Scientist: The target is an ApeI dehydratase-like domain-containing protein from Spirochaetales: MPENLHDIVNETVLEKADNKVSLKFVIPSSSDFFDGHFPEFKLLPAVAQFEIITRFSRKYFGTQRYVPSIKRIKFSAPIRPDSVIRLDLTHNVEKGTVSFTMADFDISEKVYSSGSFCVIDE

The starting design is a 67-residue minibinder: GDEEIIDFIEELLKSEYSEKYIKEVKKILKKDKELRKKLKDALKKNVDEFIRLLREVLKEVEEILSQ

Where do they meet?

Colleague: Binder F8, L12, V47, F50 and I51 cluster around target F50. Binder L43 makes a backbone hydrogen bond with target Y66, while binder D48 and R55 form salt bridges with target R58 and E51. All structures and outcomes here are computed predictions, not laboratory measurements.

Scientist: Calling the running best design the parent, what do binder changes L13->F and V47->L do?

Colleague: This candidate is predicted to bind more weakly. Binder F13 gains packing against target V47, but position 47 loses its backbone hydrogen bond to target Q64, and binder D48 its bridge to target R58. The longer leucine may displace helix 4.

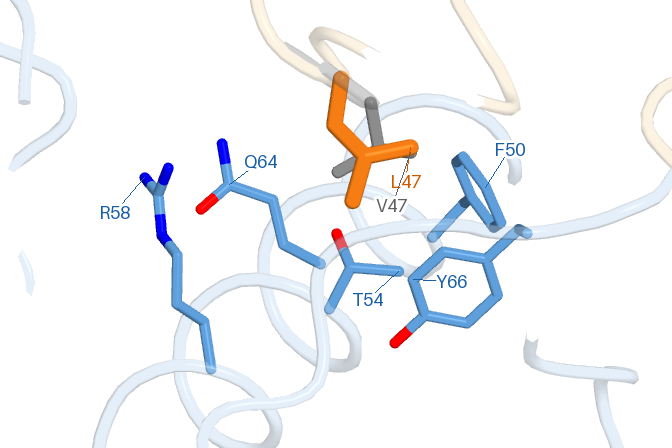
V47->L near target F50, T54 and Y66, with the old side chain gray, the new orange and target residues blue. These views use one predicted model apiece and draw its polar contacts as dashes; only those that persist from model to model count as bonds in the text.

Scientist: What about I5->L with F8->Y?

Colleague: The modelled interaction gets far weaker. In helix 1, I5 only grazes target P68, whereas F8 nestles among target F50, P68, S69 and I70. Burying a hydroxyl there may be costly, though the candidate cannot be placed reliably enough to tell.

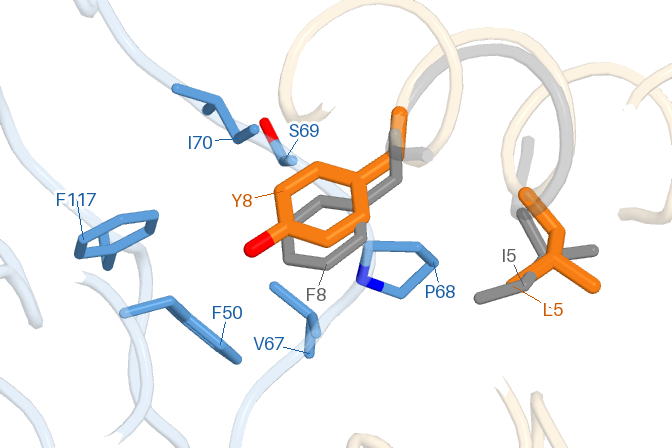
F8->Y and I5->L on the parent's pose, near target F50, P68 and I70.

Scientist: And F8->Y with V47->S?

Colleague: That is predicted to be very damaging, leaving no dependable placement. Tyrosine is again a suspect, but serine also removes nonpolar surface that rests on target F50, T54 and Y66. Either could be responsible.

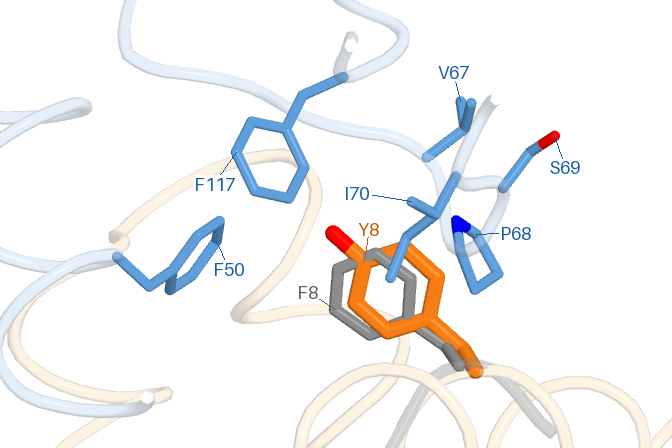
F8->Y on the parent's pose, near target F50, P68 and I70.

Scientist: How do E24->Q, K44->N and K45->R fare?

Colleague: They are predicted to improve binding, and this candidate becomes the parent. In helix 3, N44 keeps the contacts with target R65 and I120 and adds hydrogen bonding to the backbone of target Y66. Binder L43 also gains target V67. Position 24 has no lasting contact and 45 only a marginal one, so asparagine is the likeliest contributor, though it is not isolated.

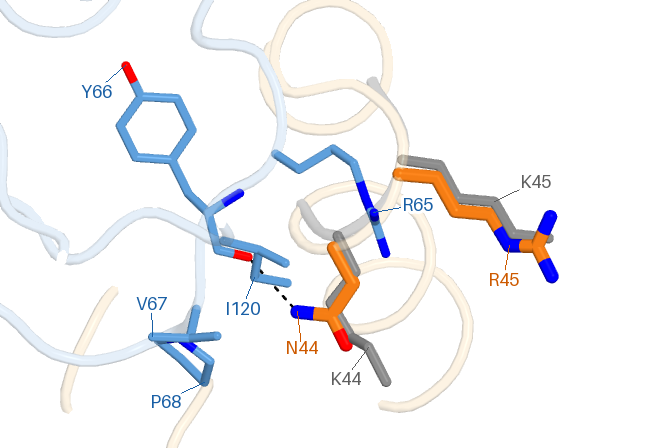
K44->N and K45->R beside target R65, Y66 and I120.

Scientist: What happens with E4->P and L43->Y?

Colleague: The candidate is far less likely to bind, by the model, and its placement is uncertain. In the parent, E4 touches target P68, and L43 lies along target Y66, V67 and P68. Proline could disturb helix 1, or tyrosine could crowd the backbone pairing.

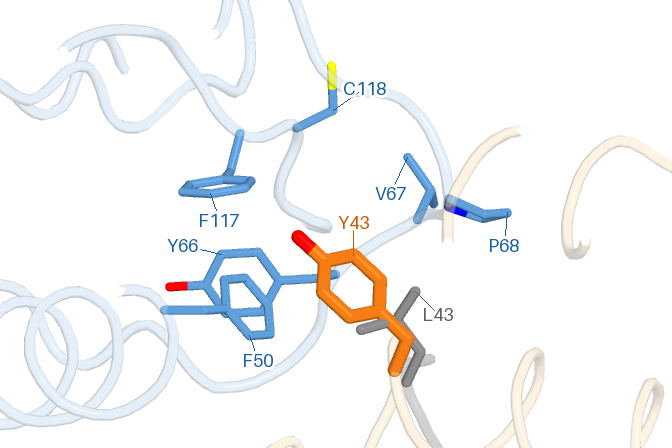
L43->Y on the parent's pose, beside target Y66, V67 and P68.

Scientist: And F50->H with L54->K, in helix 4?

Colleague: They are predicted to impair binding severely. Binder F50 normally meets target F50, and binder L54 meets target V47. No trustworthy arrangement emerges, plausibly because polar or charged groups are costly to bury against this oily patch.

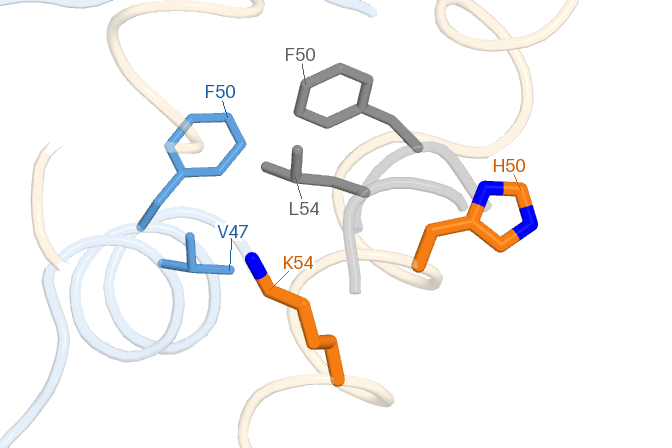
F50->H and L54->K on the parent's pose, facing target V47 and F50.

Scientist: What of V47->P, I51->L and R55->K?

Colleague: Predicted binding is much weaker, with the new contacts unresolved. The parent's V47 hydrogen-bonds through its backbone to target Q64, its I51 lies against target F50 and E51, and its R55 pairs with that glutamate. Proline lacks an amide hydrogen, which may matter, but the changes cannot be separated.

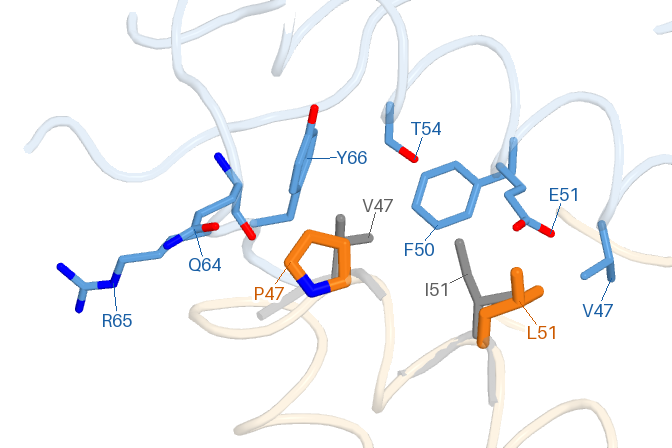
V47->P and I51->L on the parent's pose, near target F50, E51 and Q64.

Scientist: Suppose I51->L comes with V47->S instead?

Colleague: This too is predicted to be highly damaging, and the binder finds no convincing position. Both original side chains are branched close to the backbone and cover target F50. Serine may leave a gap, and leucine's different shape may fit poorly.

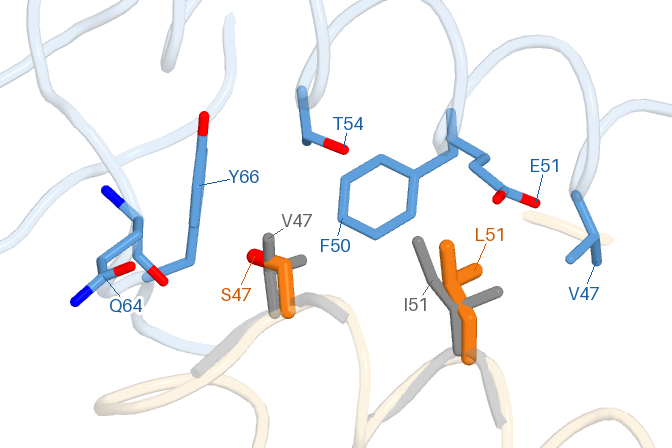
V47->S and I51->L on the parent's pose, near target F50, E51 and T54.

Scientist: How about E11->K, R45->K and I51->V?

Colleague: They are predicted to be tolerated, with no clear gain, so the parent stays. Binder K11 still touches target I70, K45 remains peripheral, and binder V51 retains target F50 and E51. Binder K40 gains target P68, while binder V47 loses its backbone bond to target Q64. Such gains and losses may cancel.

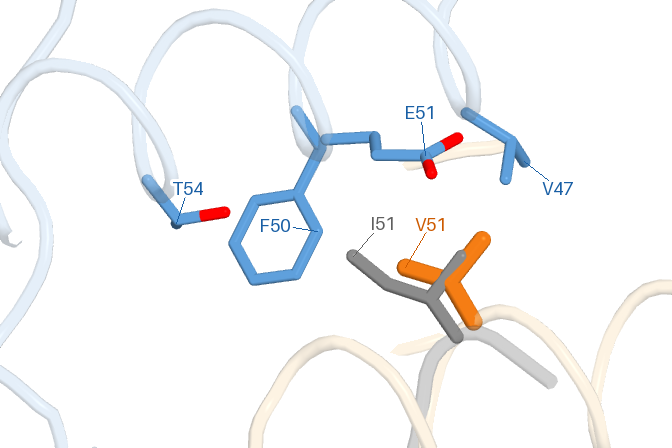
I51->V beside target V47, F50, E51 and T54.

Scientist: What do E11->V and R55->Y give?

Colleague: A candidate predicted to bind more tightly, which becomes the parent. Binder V11 keeps target I70 and adds I73. Binder Y55 trades the salt bridge with target E51 for a hydrogen bond and lays its ring against target H6, F38 and V47. Both changes extend nonpolar contact, which may explain the gain.

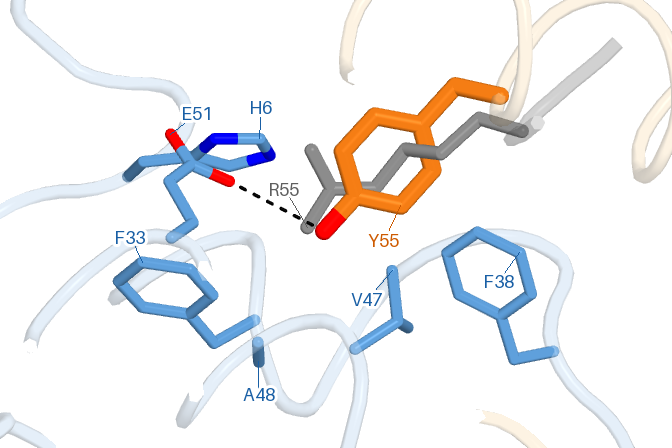
R55->Y among target H6, F38, V47 and E51.

Scientist: And F8->V with N44->Y?

Colleague: The modelled interaction gets much weaker, and no reliable complex results. Valine probably cannot fill the ring's space between target F50, P68 and I70, while tyrosine is unlikely to reproduce asparagine's short reach to the backbone of target Y66.

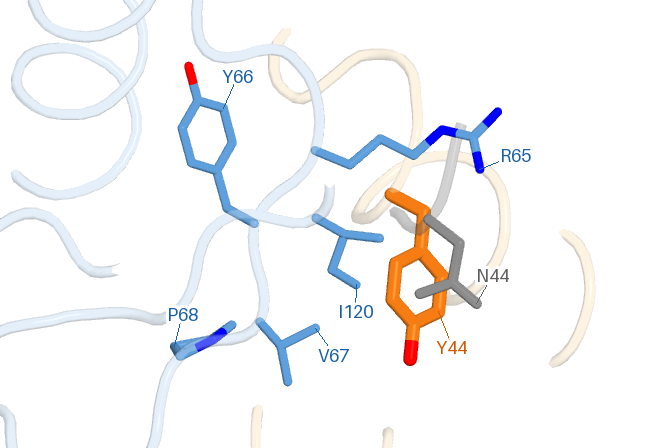
N44->Y beside target R65, Y66 and I120.

Scientist: What follows from S15->M, Y17->T and F50->L?

Colleague: They are predicted to impair binding greatly. The binder shifts: its loop position 15 moves from target F75 to A77 and P78, and position 17 leaves target F38 and P39, merely brushing E40. Binder L50 makes no stable contact, and binder F8 also loses target F50, suggesting that the central cluster loosens.

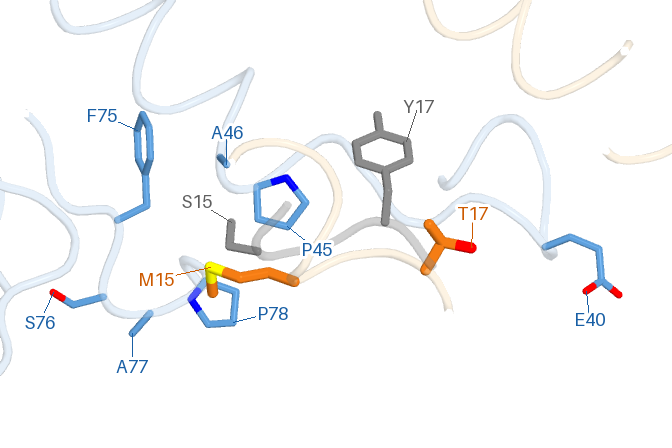
Y17->T and S15->M near target E40, F75, A77 and P78.

Scientist: What about N46->D and Y55->R?

Colleague: Predicted binding is about the same, and the parent is kept. Binder D46 turns a glancing loop contact with target R58 into a salt bridge. Binder R55 regains its bridge to target E51 but gives up the ring's packing, so charge pairing may compensate.

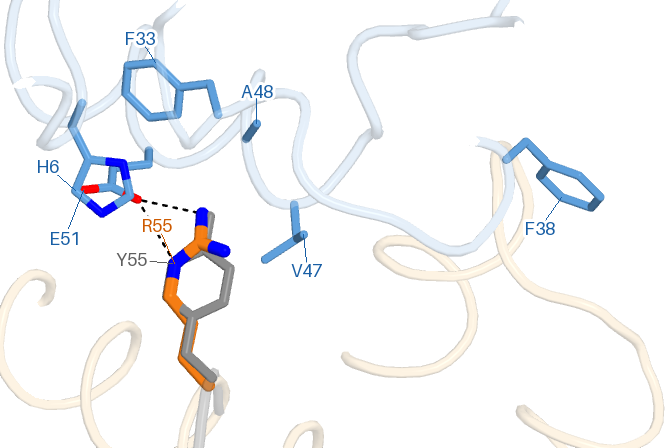
Y55->R among target H6, F38, V47 and E51.

Scientist: And E16->D with L58->M?

Colleague: The pair is predicted to be advantageous and is carried forward. In the binder's loop, D16 keeps target P45 and the hydrogen bond to the backbone of target A46, and both D16 and Y17 now touch target H37. The shorter acid may draw the loop closer. However, binder S15 loses target F75, other packing is lost too, and position 58 stays marginal, so the contacts explain the gain only partly.

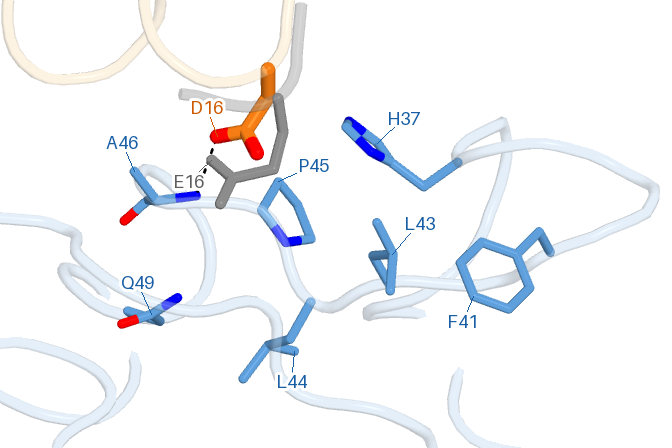
E16->D beside target H37, P45 and A46.

Scientist: How do L43->W and V47->N fare?

Colleague: By the model, this candidate is much less likely to bind, and it has no well-defined position. Both parent residues rest on target Y66 and pair with the target's backbone. Tryptophan may be too bulky for that close approach, and asparagine too polar beside target F50.

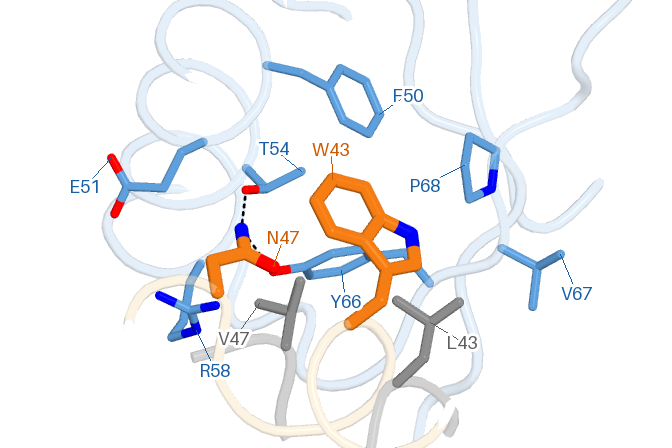
L43->W and V47->N near target F50, T54, Y66 and P68.

Scientist: What about R45->K with Y55->R?

Colleague: The modelled interaction is essentially unchanged, so neither is adopted. Position 45 still only skims target Q64 and R65. Binder R55 swaps packing on target H6 and V47 for the salt bridge with E51. Arginine again looks comparable to tyrosine, which cautions against crediting Y55 alone for the earlier gain.

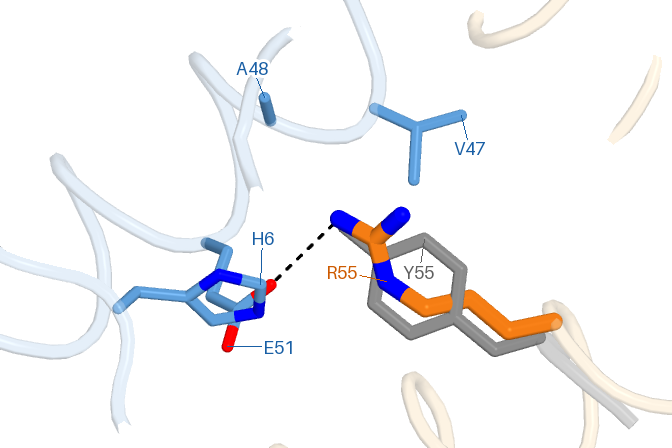
Y55->R beside target H6, V47 and E51.

Scientist: And D16->E, V47->T and Y55->R?

Colleague: This candidate is predicted to bind far more weakly. Binder T47 hydrogen-bonds to target T54 but loses Q64 and Y66. Binder R55 turns from target E51 to the backbone of target D35, and binder D48 comes close to the like-charged E51. Binder E16 retains the loop contacts. Since E16 and R55 both occur in earlier parents, threonine is the main suspect, its hydroxyl perhaps redirecting helix 4.

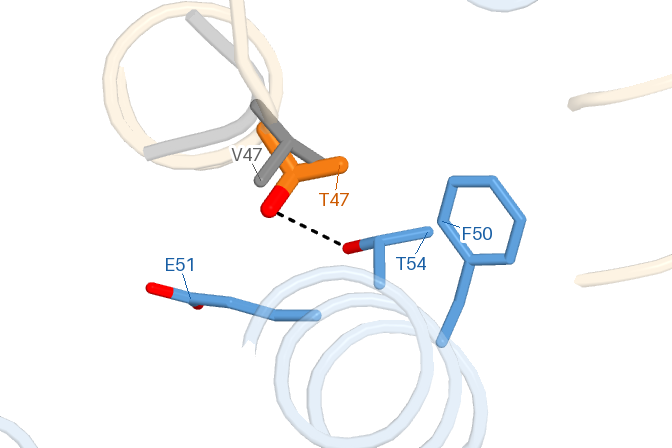
V47->T near target F50, E51 and T54, with the parent laid onto the new pose.

Scientist: Which design is best overall?

Colleague: The one carrying E11->V, E16->D, E24->Q, K44->N, K45->R, R55->Y and L58->M. It has a confidently modelled interface and is predicted to bind far more tightly than the start: GDEEIIDFIEVLLKSDYSEKYIKQVKKILKKDKELRKKLKDALNRNVDEFIRLLYEVMKEVEEILSQ

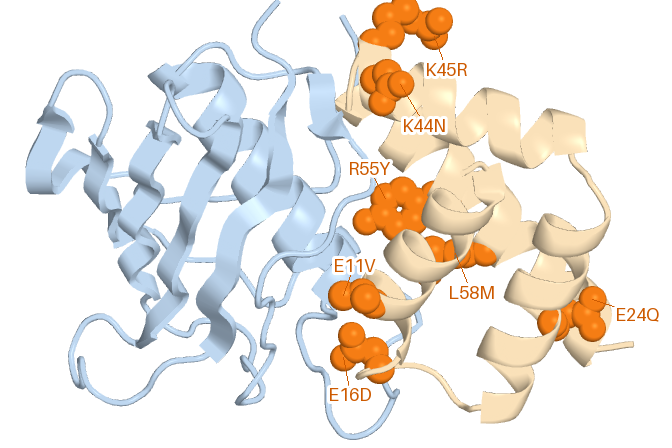
The final complex, with the target pale blue, the binder pale orange and side chains that differ from the start as orange spheres.

Scientist: So what does this target want from a binder?

Colleague: The predictions favor a nonpolar cluster around target F50, built from binder phenylalanines at 8 and 50, leucine at 12, valine at 47, and isoleucine or valine at 51. Beside it, they favor binder L43 and N44 hydrogen-bonding to the backbone of target Y66. Toward the edges, they favor binder V11 against target I70, D16 at the backbone of target A46, D48 near target R58, and tyrosine or arginine at 55 facing target E51.

They argue against polar groups in the cluster, smaller side chains at 8 or 50, large rings at 43, and replacing binder V47. Because the changes come in groups, each of these preferences remains an inference.